Client: The target is a nucleotidyltransferase domain-containing protein from Bacillota: MEIINSYFYTLKKRAVPIEKVILFGSQARGTAEKDSDIDVLVVVKKLDKKIRTIIIDEAFNLSLQHNVEIIAVPCDIEEFNSPLFQADSFFRNVFDDGVIIS

The starting nanobody, numbered sequentially, is: QVQLQESGGGSVQAGGSLTLSCAASGYDFDVYPFGWFRQAPGKENEGVAAINRNGRYTTYADSVKGRFTISRDNAKDTVYLRMNSLKPEDTAIYYCASGLVGLLRKRGYAYWGQGTQVTVSS

A model of the two together, with the target as the first chain:
Amino acid sequence: MEIINSYFYTLKKRAVPIEKVILFGSQARGTAEKDSDIDVLVVVKKLDKKIRTIIIDEAFNLSLQHNVEIIAVPCDIEEFNSPLFQADSFFRNVFDDGVIIS
Amino acid sequence: QVQLQESGGGSVQAGGSLTLSCAASGYDFDVYPFGWFRQAPGKENEGVAAINRNGRYTTYADSVKGRFTISRDNAKDTVYLRMNSLKPEDTAIYYCASGLVGLLRKRGYAYWGQGTQVTVSS
Repeated sequence: MEIINSYFYTLKKRAVPIEKVILFGSQARGTAEKDSDIDVLVVVKKLDKKIRTIIIDEAFNLSLQHNVEIIAVPCDIEEFNSPLFQADSFFRNVFDDGVIIS
Repeated sequence: QVQLQESGGGSVQAGGSLTLSCAASGYDFDVYPFGWFRQAPGKENEGVAAINRNGRYTTYADSVKGRFTISRDNAKDTVYLRMNSLKPEDTAIYYCASGLVGLLRKRGYAYWGQGTQVTVSS
């Protein structure tokens, strides 16, 4: 949680237009082991190359700094709210297990 | 479609050097980190090296530190692994990977190459 909050504030500081950050995977289910990855969906108002770059690059930098993998998935709010979101097998874990972090 | 293609593998004697290349296409290469992985016969896939989008930060498995160097040329959409002081235990199929956030764990990568064989004889 502390690392995820640090990531969130870093993105806000860099003006990423976050609508919501959703924790999913083993961390959200409460089944995480010591070395488990941190899986987050970063839902933004508008997703372009610049915003995608910041989301990915800051996740890498923070992962290196803390020796833990933050797997950050950028997502557009229009896509997040669409029926196609649930059809994607990757995002079904977000739907089933996700915990919103504001 | 995203394509990653490794090249530069081959056979060398212990103490030798090889440089692997990975040419990437079909996505915004300069947005994402890149990783090299390897799998020896009967062993698990392991992370070897990773590099961030602009090459400023790198990390290596302990087994290769000081011997291997990862680099990238974003103008050519290509990542390299320069391997020096090769040992028989470096024998493996080497894979390049990209497409999400990743260090040395394969879950951090969405796209994978087909692999290139490196064989180091004593």

Consultant: All structures and binding outcomes here are computed predictions, not measurements.

Client: For the first round, consider phenylalanine in place of the binder's Tyr57, which rests against target Asn61 and Leu64, and aspartate in place of Gly108, which grazes target Ile71. Worth it?

Consultant: Probably not; binding is predicted to fall steeply. No reliable complex emerges, so neither edit can be singled out.

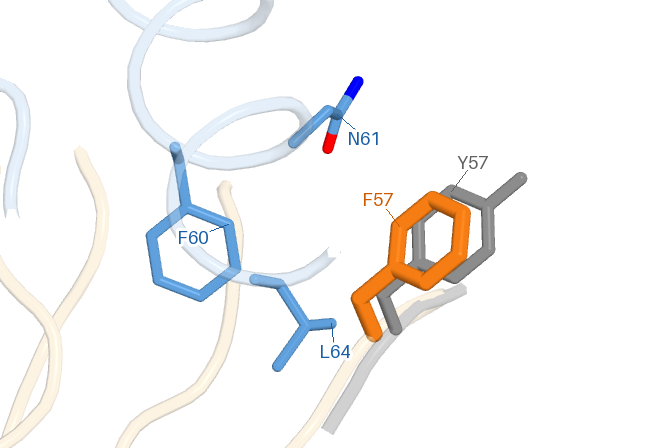
Phenylalanine in place of Tyr57 near target Phe60, Asn61 and Leu64, with the old side chain gray, the new orange and the target blue. Throughout, dashed lines are the polar contacts of just the one model drawn; only those that persist from model to model count as bonds in the text.

Client: What about arginine in place of both Tyr32 and Gly102, with isoleucine in place of Leu103? Tyr32 meets target Arg52 and Ile56, and Gly102 brushes target Phe60 and Glu69. Leu103 contacts target Phe60, Ser63 and Glu69, with a backbone hydrogen bond to the last.

Consultant: They greatly weaken predicted binding, leaving the pose uncertain. Arginine might be repelled by target Arg52 or be too large for position 102.

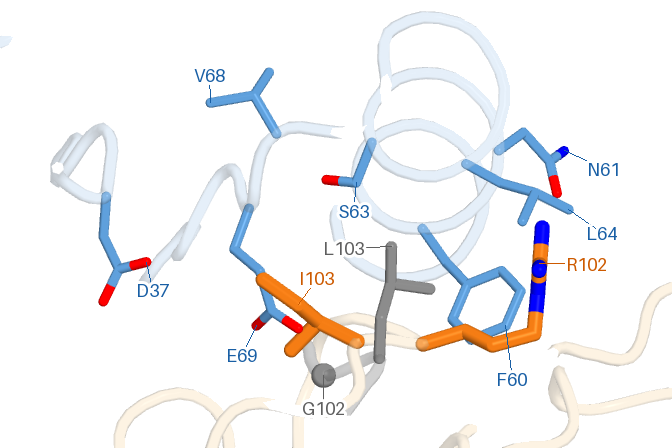
Isoleucine in place of Leu103 and arginine in place of Gly102, overlaid near target Phe60, Ser63 and Glu69.

Client: Suppose the binder carries glutamine in place of Asp30, tyrosine in place of Ala50 and asparagine in place of Leu103. Asp30 forms a salt bridge with target Lys49, Ala50 skims target Phe60, and Leu103 sits as before. How would it fare?

Consultant: Likely far worse than the incumbent, with no dependable pose. Lost charge pairing, crowding or a polar group beside target Phe60 could each contribute.

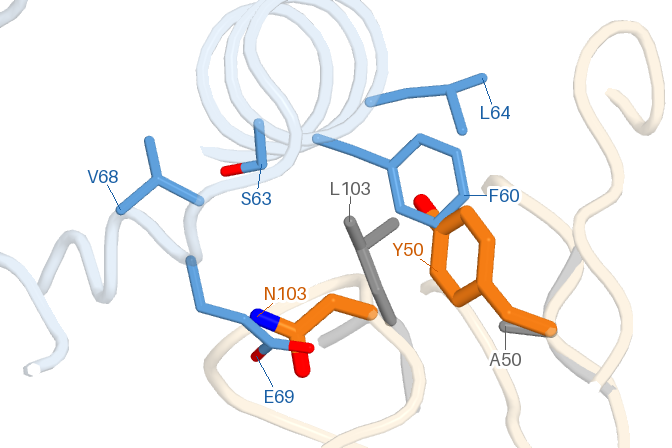
Asparagine in place of Leu103 and tyrosine in place of Ala50, overlaid near target Phe60, Leu64 and Glu69.

Client: Take aspartate in place of Asn54, which has no lasting contact, and serine in place of Val101, which lies against target Ile56, Ala59 and Phe60. Is binding left intact?

Consultant: Yes, it is predicted to improve, and this becomes the incumbent. Ser101 keeps target Ile56 and Ala59 and hydrogen-bonds to the backbone of target Ile70 and Ala72, while the binder's Leu100 reaches target Ile71. Asp54 makes no lasting contact. Satisfying the target's strand backbone plausibly helps, though the edits are not separated.

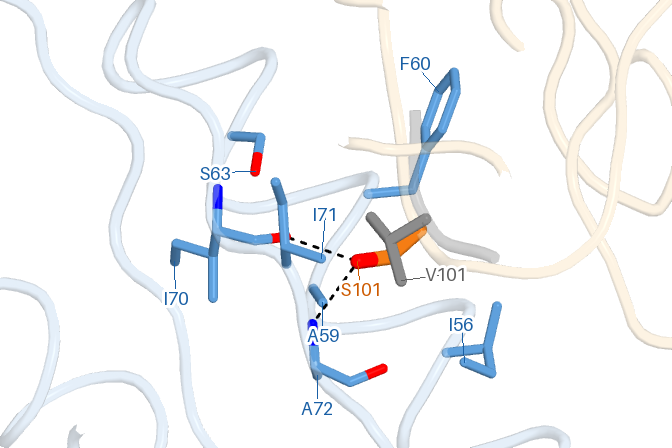
Serine in place of Val101 among target Ile56, Ala59, Ile70 and Ala72.

Client: I'm thinking about leucine in place of Arg107, which forms salt bridges with target Asp37 and Asp39 and leans on Ile71. Worthwhile?

Consultant: Probably not; a drop in binding is predicted. Leucine only grazes target Asp37 and Ile71. This acidic patch apparently wants a long, positive side chain.

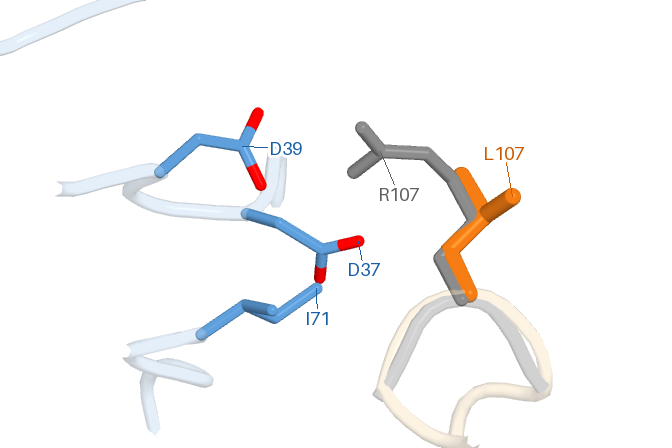
Leucine in place of Arg107 beside target Asp37, Asp39 and Ile71.

Client: What do glutamate in place of Tyr32 and aspartate in place of Gly108 do? The tyrosine touches target Arg52 and Ile56; the glycine just reaches target Glu69 and Ile71.

Consultant: They sharply weaken predicted binding, and no trustworthy complex forms. Glutamate may cover target Ile56 poorly, and aspartate may be repelled by target Glu69.

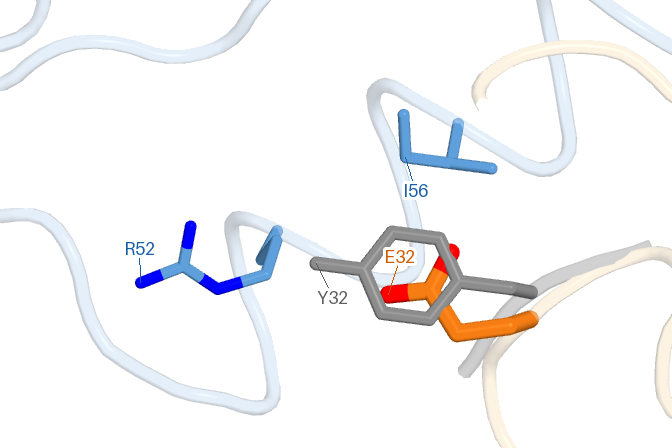
Glutamate in place of Tyr32, overlaid near target Arg52 and Ile56.

Client: How would valine in place of Tyr32, glutamine in place of Leu103 and histidine in place of Leu104 fare? Tyr32 sits as before, Leu103 now also touches target Leu64, and both leucines hydrogen-bond through their backbone to target Glu69.

Consultant: Likely much worse than the incumbent, without a credible pose. Losing large hydrophobic side chains may be responsible, but the cost cannot be divided among them.

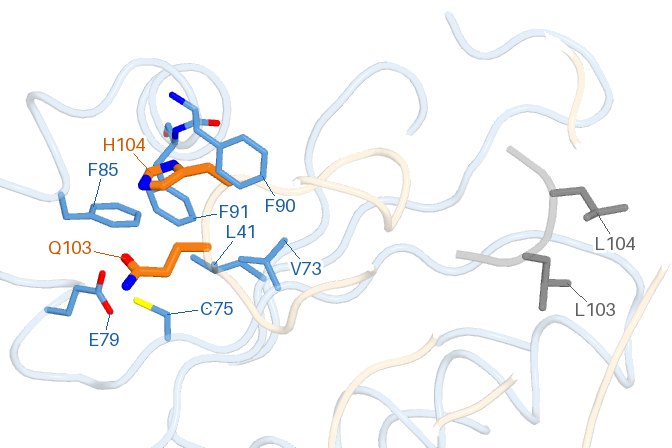
Glutamine in place of Leu103 and histidine in place of Leu104, overlaid with target Val73, Phe85, Phe90 and Phe91.

Client: Does binding survive alanine in place of Val31 and phenylalanine in place of both Tyr57 and Gly99? Val31 contacts target Lys49, Arg52 and Thr53, Tyr57 touches target Leu64, and Gly99 brushes target Ile56.

Consultant: No, the prediction is severe impairment, with the placement unresolved. Alanine may leave a gap, or a ring at 99 may crowd the loop.

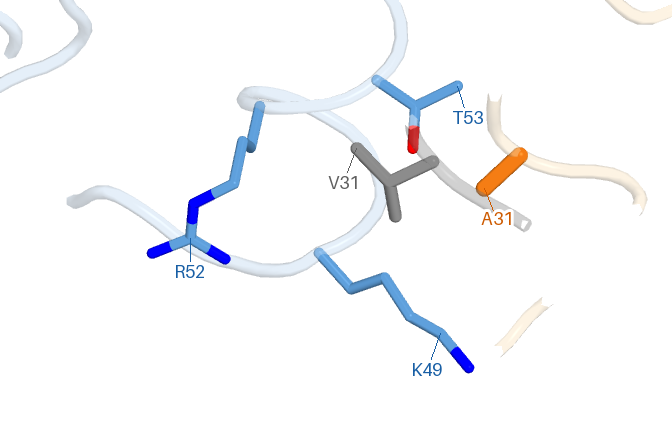
Alanine in place of Val31 beside target Lys49, Arg52 and Thr53.

Client: Next is threonine in place of Tyr57, against target Leu64, and glutamate in place of Ser101, which touches target Ile56 and Ala59 and bonds to the strand backbone. Worth trying?

Consultant: Probably not; binding is expected to fall. Thr57 meets target Phe60 instead, Glu101 has no stable contact, and the binder's Leu100 loses target Ile71. Glutamate is probably too long and charged for serine's niche, though threonine may share the blame.

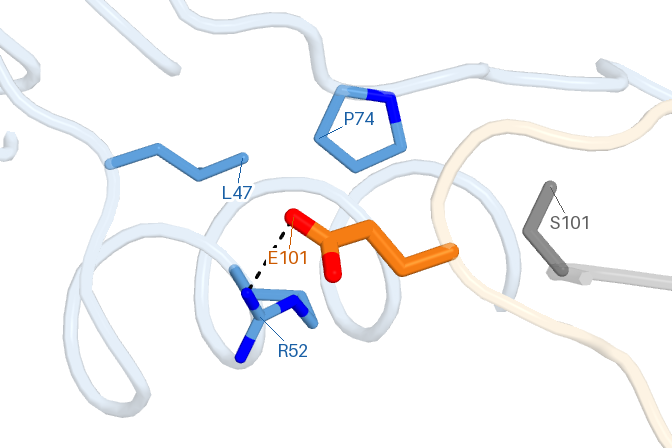
Glutamate in place of Ser101 with target Leu47, Arg52 and Pro74, the old binder overlaid on the new pose.

Client: What does histidine in place of the binder's Arg53 do? The arginine lies along target Thr53 and Asp57.

Consultant: Nothing notable; predicted binding holds steady, and the incumbent stays. Histidine keeps both neighbours and hydrogen-bonds to target Asp57. The binder's Tyr57 loses target Leu64 and Ser101 loses target Ala59, perhaps offsetting that bond.

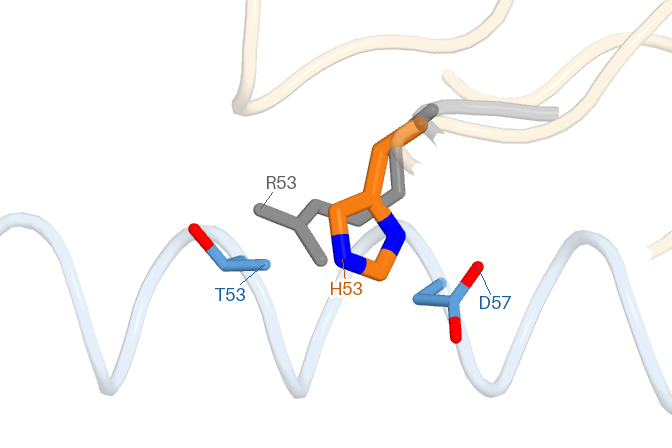
Histidine in place of Arg53 beside target Thr53 and Asp57.

Client: Were the binder to carry isoleucine in place of Leu104, backbone-bonded to target Glu69, and alanine in place of Gly108, which skims target Glu69 and Ile71, how would it compare?

Consultant: Likely far below the incumbent. Ala108 presses against target Glu69, but Ile104 loses its bond. The binder's Leu100 loses target Ile71, and Ser101 loses target Ala59 and Ala72. Although the binder's Arg53 gains a salt bridge to target Asp57, the branching or the added methyl seems to dislodge CDR3, the third binding loop.

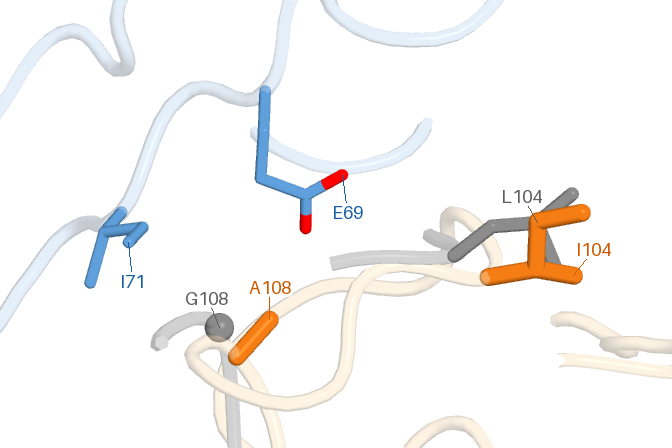
Alanine in place of Gly108 and isoleucine in place of Leu104 near target Glu69 and Ile71.

Client: Consider asparagine in place of Asp30, aspartate in place of Asn52 and glycine in place of Ser101. Asp30 pairs with target Lys49, Asn52 touches target Phe60, and Ser101 bonds to the target's strand. Is binding preserved?

Consultant: No, it is badly impaired in the prediction. Asn30 keeps only a hydrogen bond to target Lys49. Asp52 still touches target Phe60 but sits near the like charge of target Asp57, and Gly101 loses the strand bonds. The binder's Thr59 also leaves target Leu64. Together these probably outweigh a new salt bridge from the binder's Arg53 to target Asp57.

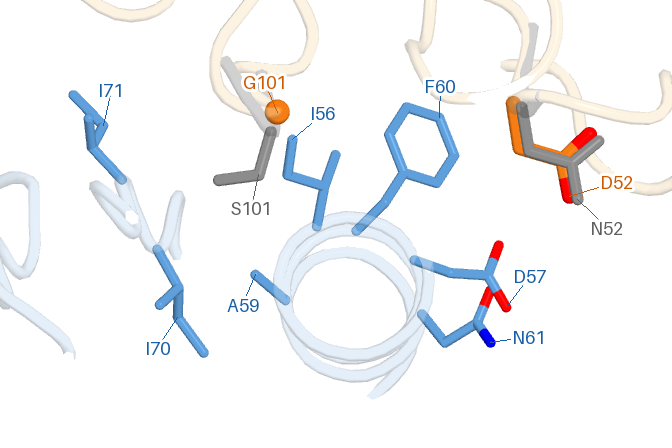
Glycine in place of Ser101 and aspartate in place of Asn52 near target Asp57, Phe60 and Ile70.

Client: Is glycine in place of Leu104 worth it alone? That leucine's contact is its backbone bond to target Glu69.

Consultant: Probably not; a large loss is predicted, with no convincing pose. Glycine could make the same bond, so the contacts don't explain this. Leucine may hold the loop in shape, which would also fit the rounds with histidine and isoleucine there.

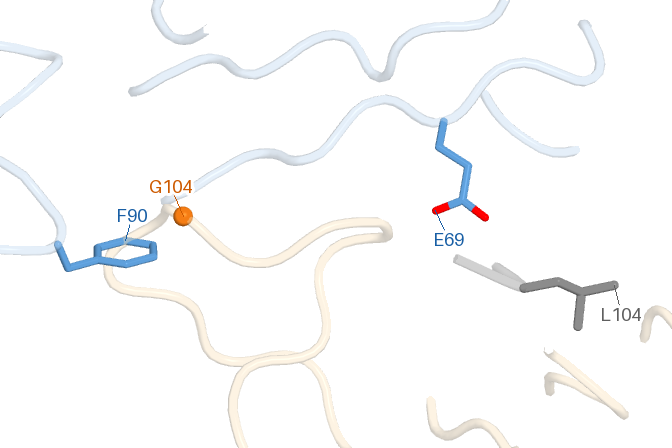
Glycine in place of Leu104, overlaid near target Glu69 and Phe90.

Client: And what does glycine in place of Leu100 do? This leucine rests on target Ile71.

Consultant: It strengthens predicted binding, giving a new incumbent. Gly100 merely brushes target Ile56, and the binder's Ser101 loses target Ala59, so the contacts offer no explanation. Less bulk or a freer backbone may let the loop settle.

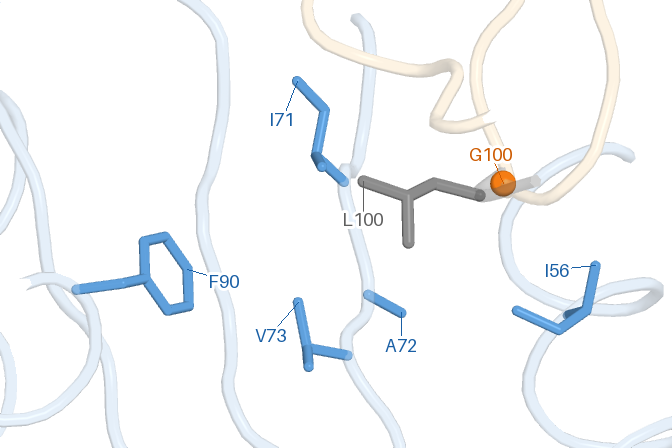
Glycine in place of Leu100 near target Ile56, Ile71 and Ala72.

Client: How would arginine in place of Tyr57, alanine in place of Gly102 and glycine in place of Arg105 fare? Tyr57 currently touches target Asn61 and Leu64, and Gly102 grazes target Phe60 and Glu69. Arg105 forms a salt bridge with target Asp37, bonds to target Asp35's backbone, and lies against target Glu69, bonding to it through its own backbone.

Consultant: Likely better than the incumbent, which it replaces. Arg57 keeps tyrosine's neighbours and adds a hydrogen bond to target Asn61. Ala102 touches as lightly as glycine, and Gly105 retains only the backbone bond to target Glu69. The new bond may help, but no edit is isolated. The lost salt bridge appears dispensable in this combination.

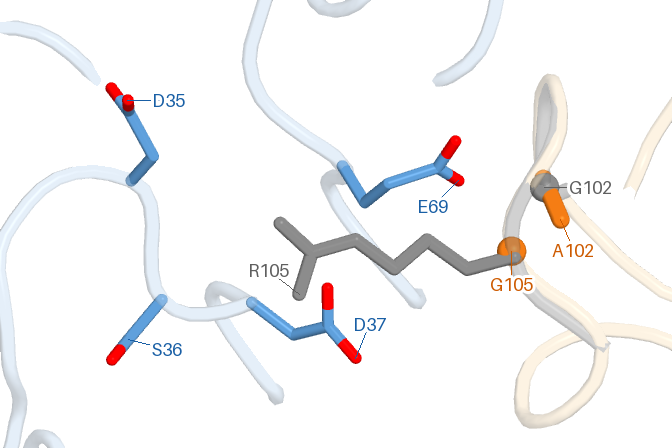
Glycine in place of Arg105 and alanine in place of Gly102 near target Asp35, Asp37 and Glu69.

Client: Do isoleucine in place of both Gly100 and Leu103, and threonine in place of Gly105, leave binding intact? Gly100 skims target Ile56, Leu103 contacts target Phe60, Ser63, Leu64 and Glu69, and both Leu103 and Gly105 are backbone-bonded to that glutamate.

Consultant: No, they heavily impair predicted binding. Ile100 reaches target Ile71 and Ile103 keeps leucine's contacts, while Thr105 touches target Glu69 without the bond. All three branch close to the backbone, which may strain the loop.

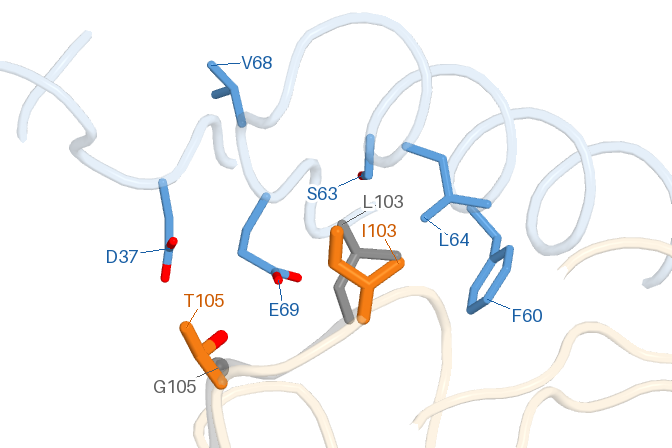
Isoleucine in place of Leu103 and threonine in place of Gly105 near target Phe60, Leu64 and Glu69.

Client: Which design comes out best overall?

Consultant: The incumbent carrying Asp54, Arg57, Gly100, Ser101, Ala102 and Gly105. It has a confidently modelled interface and is predicted to bind far better than the start: QVQLQESGGGSVQAGGSLTLSCAASGYDFDVYPFGWFRQAPGKENEGVAAINRDGRRTTYADSVKGRFTISRDNAKDTVYLRMNSLKPEDTAIYYCASGGSALLGKRGYAYWGQGTQVTVSS

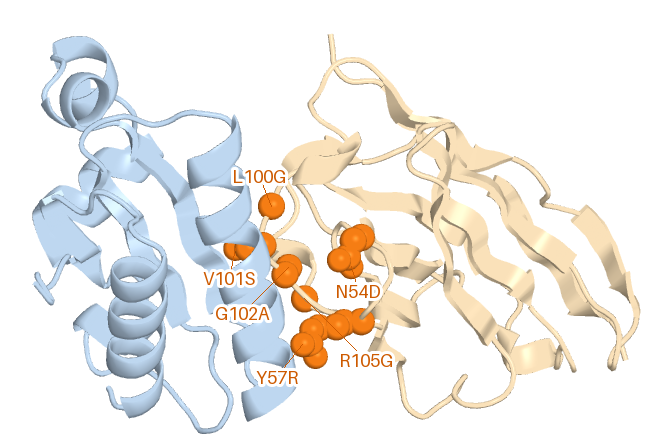
The final complex, with the target pale blue, the binder pale orange and side chains that differ from the start as orange spheres.

Client: So what does this target want from a binder?

Consultant: The predictions favor a CDR3 that hydrogen-bonds along the target's strand: a small, polar Ser101 for the backbone of target Ile70 and Ala72, and the binder's backbone at 103 to 105 for target Glu69. Single edits support glycine at 100, leucine at 104 and arginine at 107, facing target Asp37 and Asp39.

On the target's helix, the favored design covers Ile56 and Phe60 with the binder's hydrophobic Tyr32, Pro33 and Leu103. It pairs the binder's Asp30 with target Lys49 and sets a long hydrogen-bond donor, Arg57, against target Asn61. These preferences are less certain, since they rest on contacts and combined edits. Binder position 53 accepts arginine or histidine.

The predictions discourage removing the charge at 107 or the side chain at 104. More tentatively, avoid acids at binder positions 52, 101 and 108, replacing Tyr32 or Leu103, and crowding CDR3 with bulky or beta-branched residues.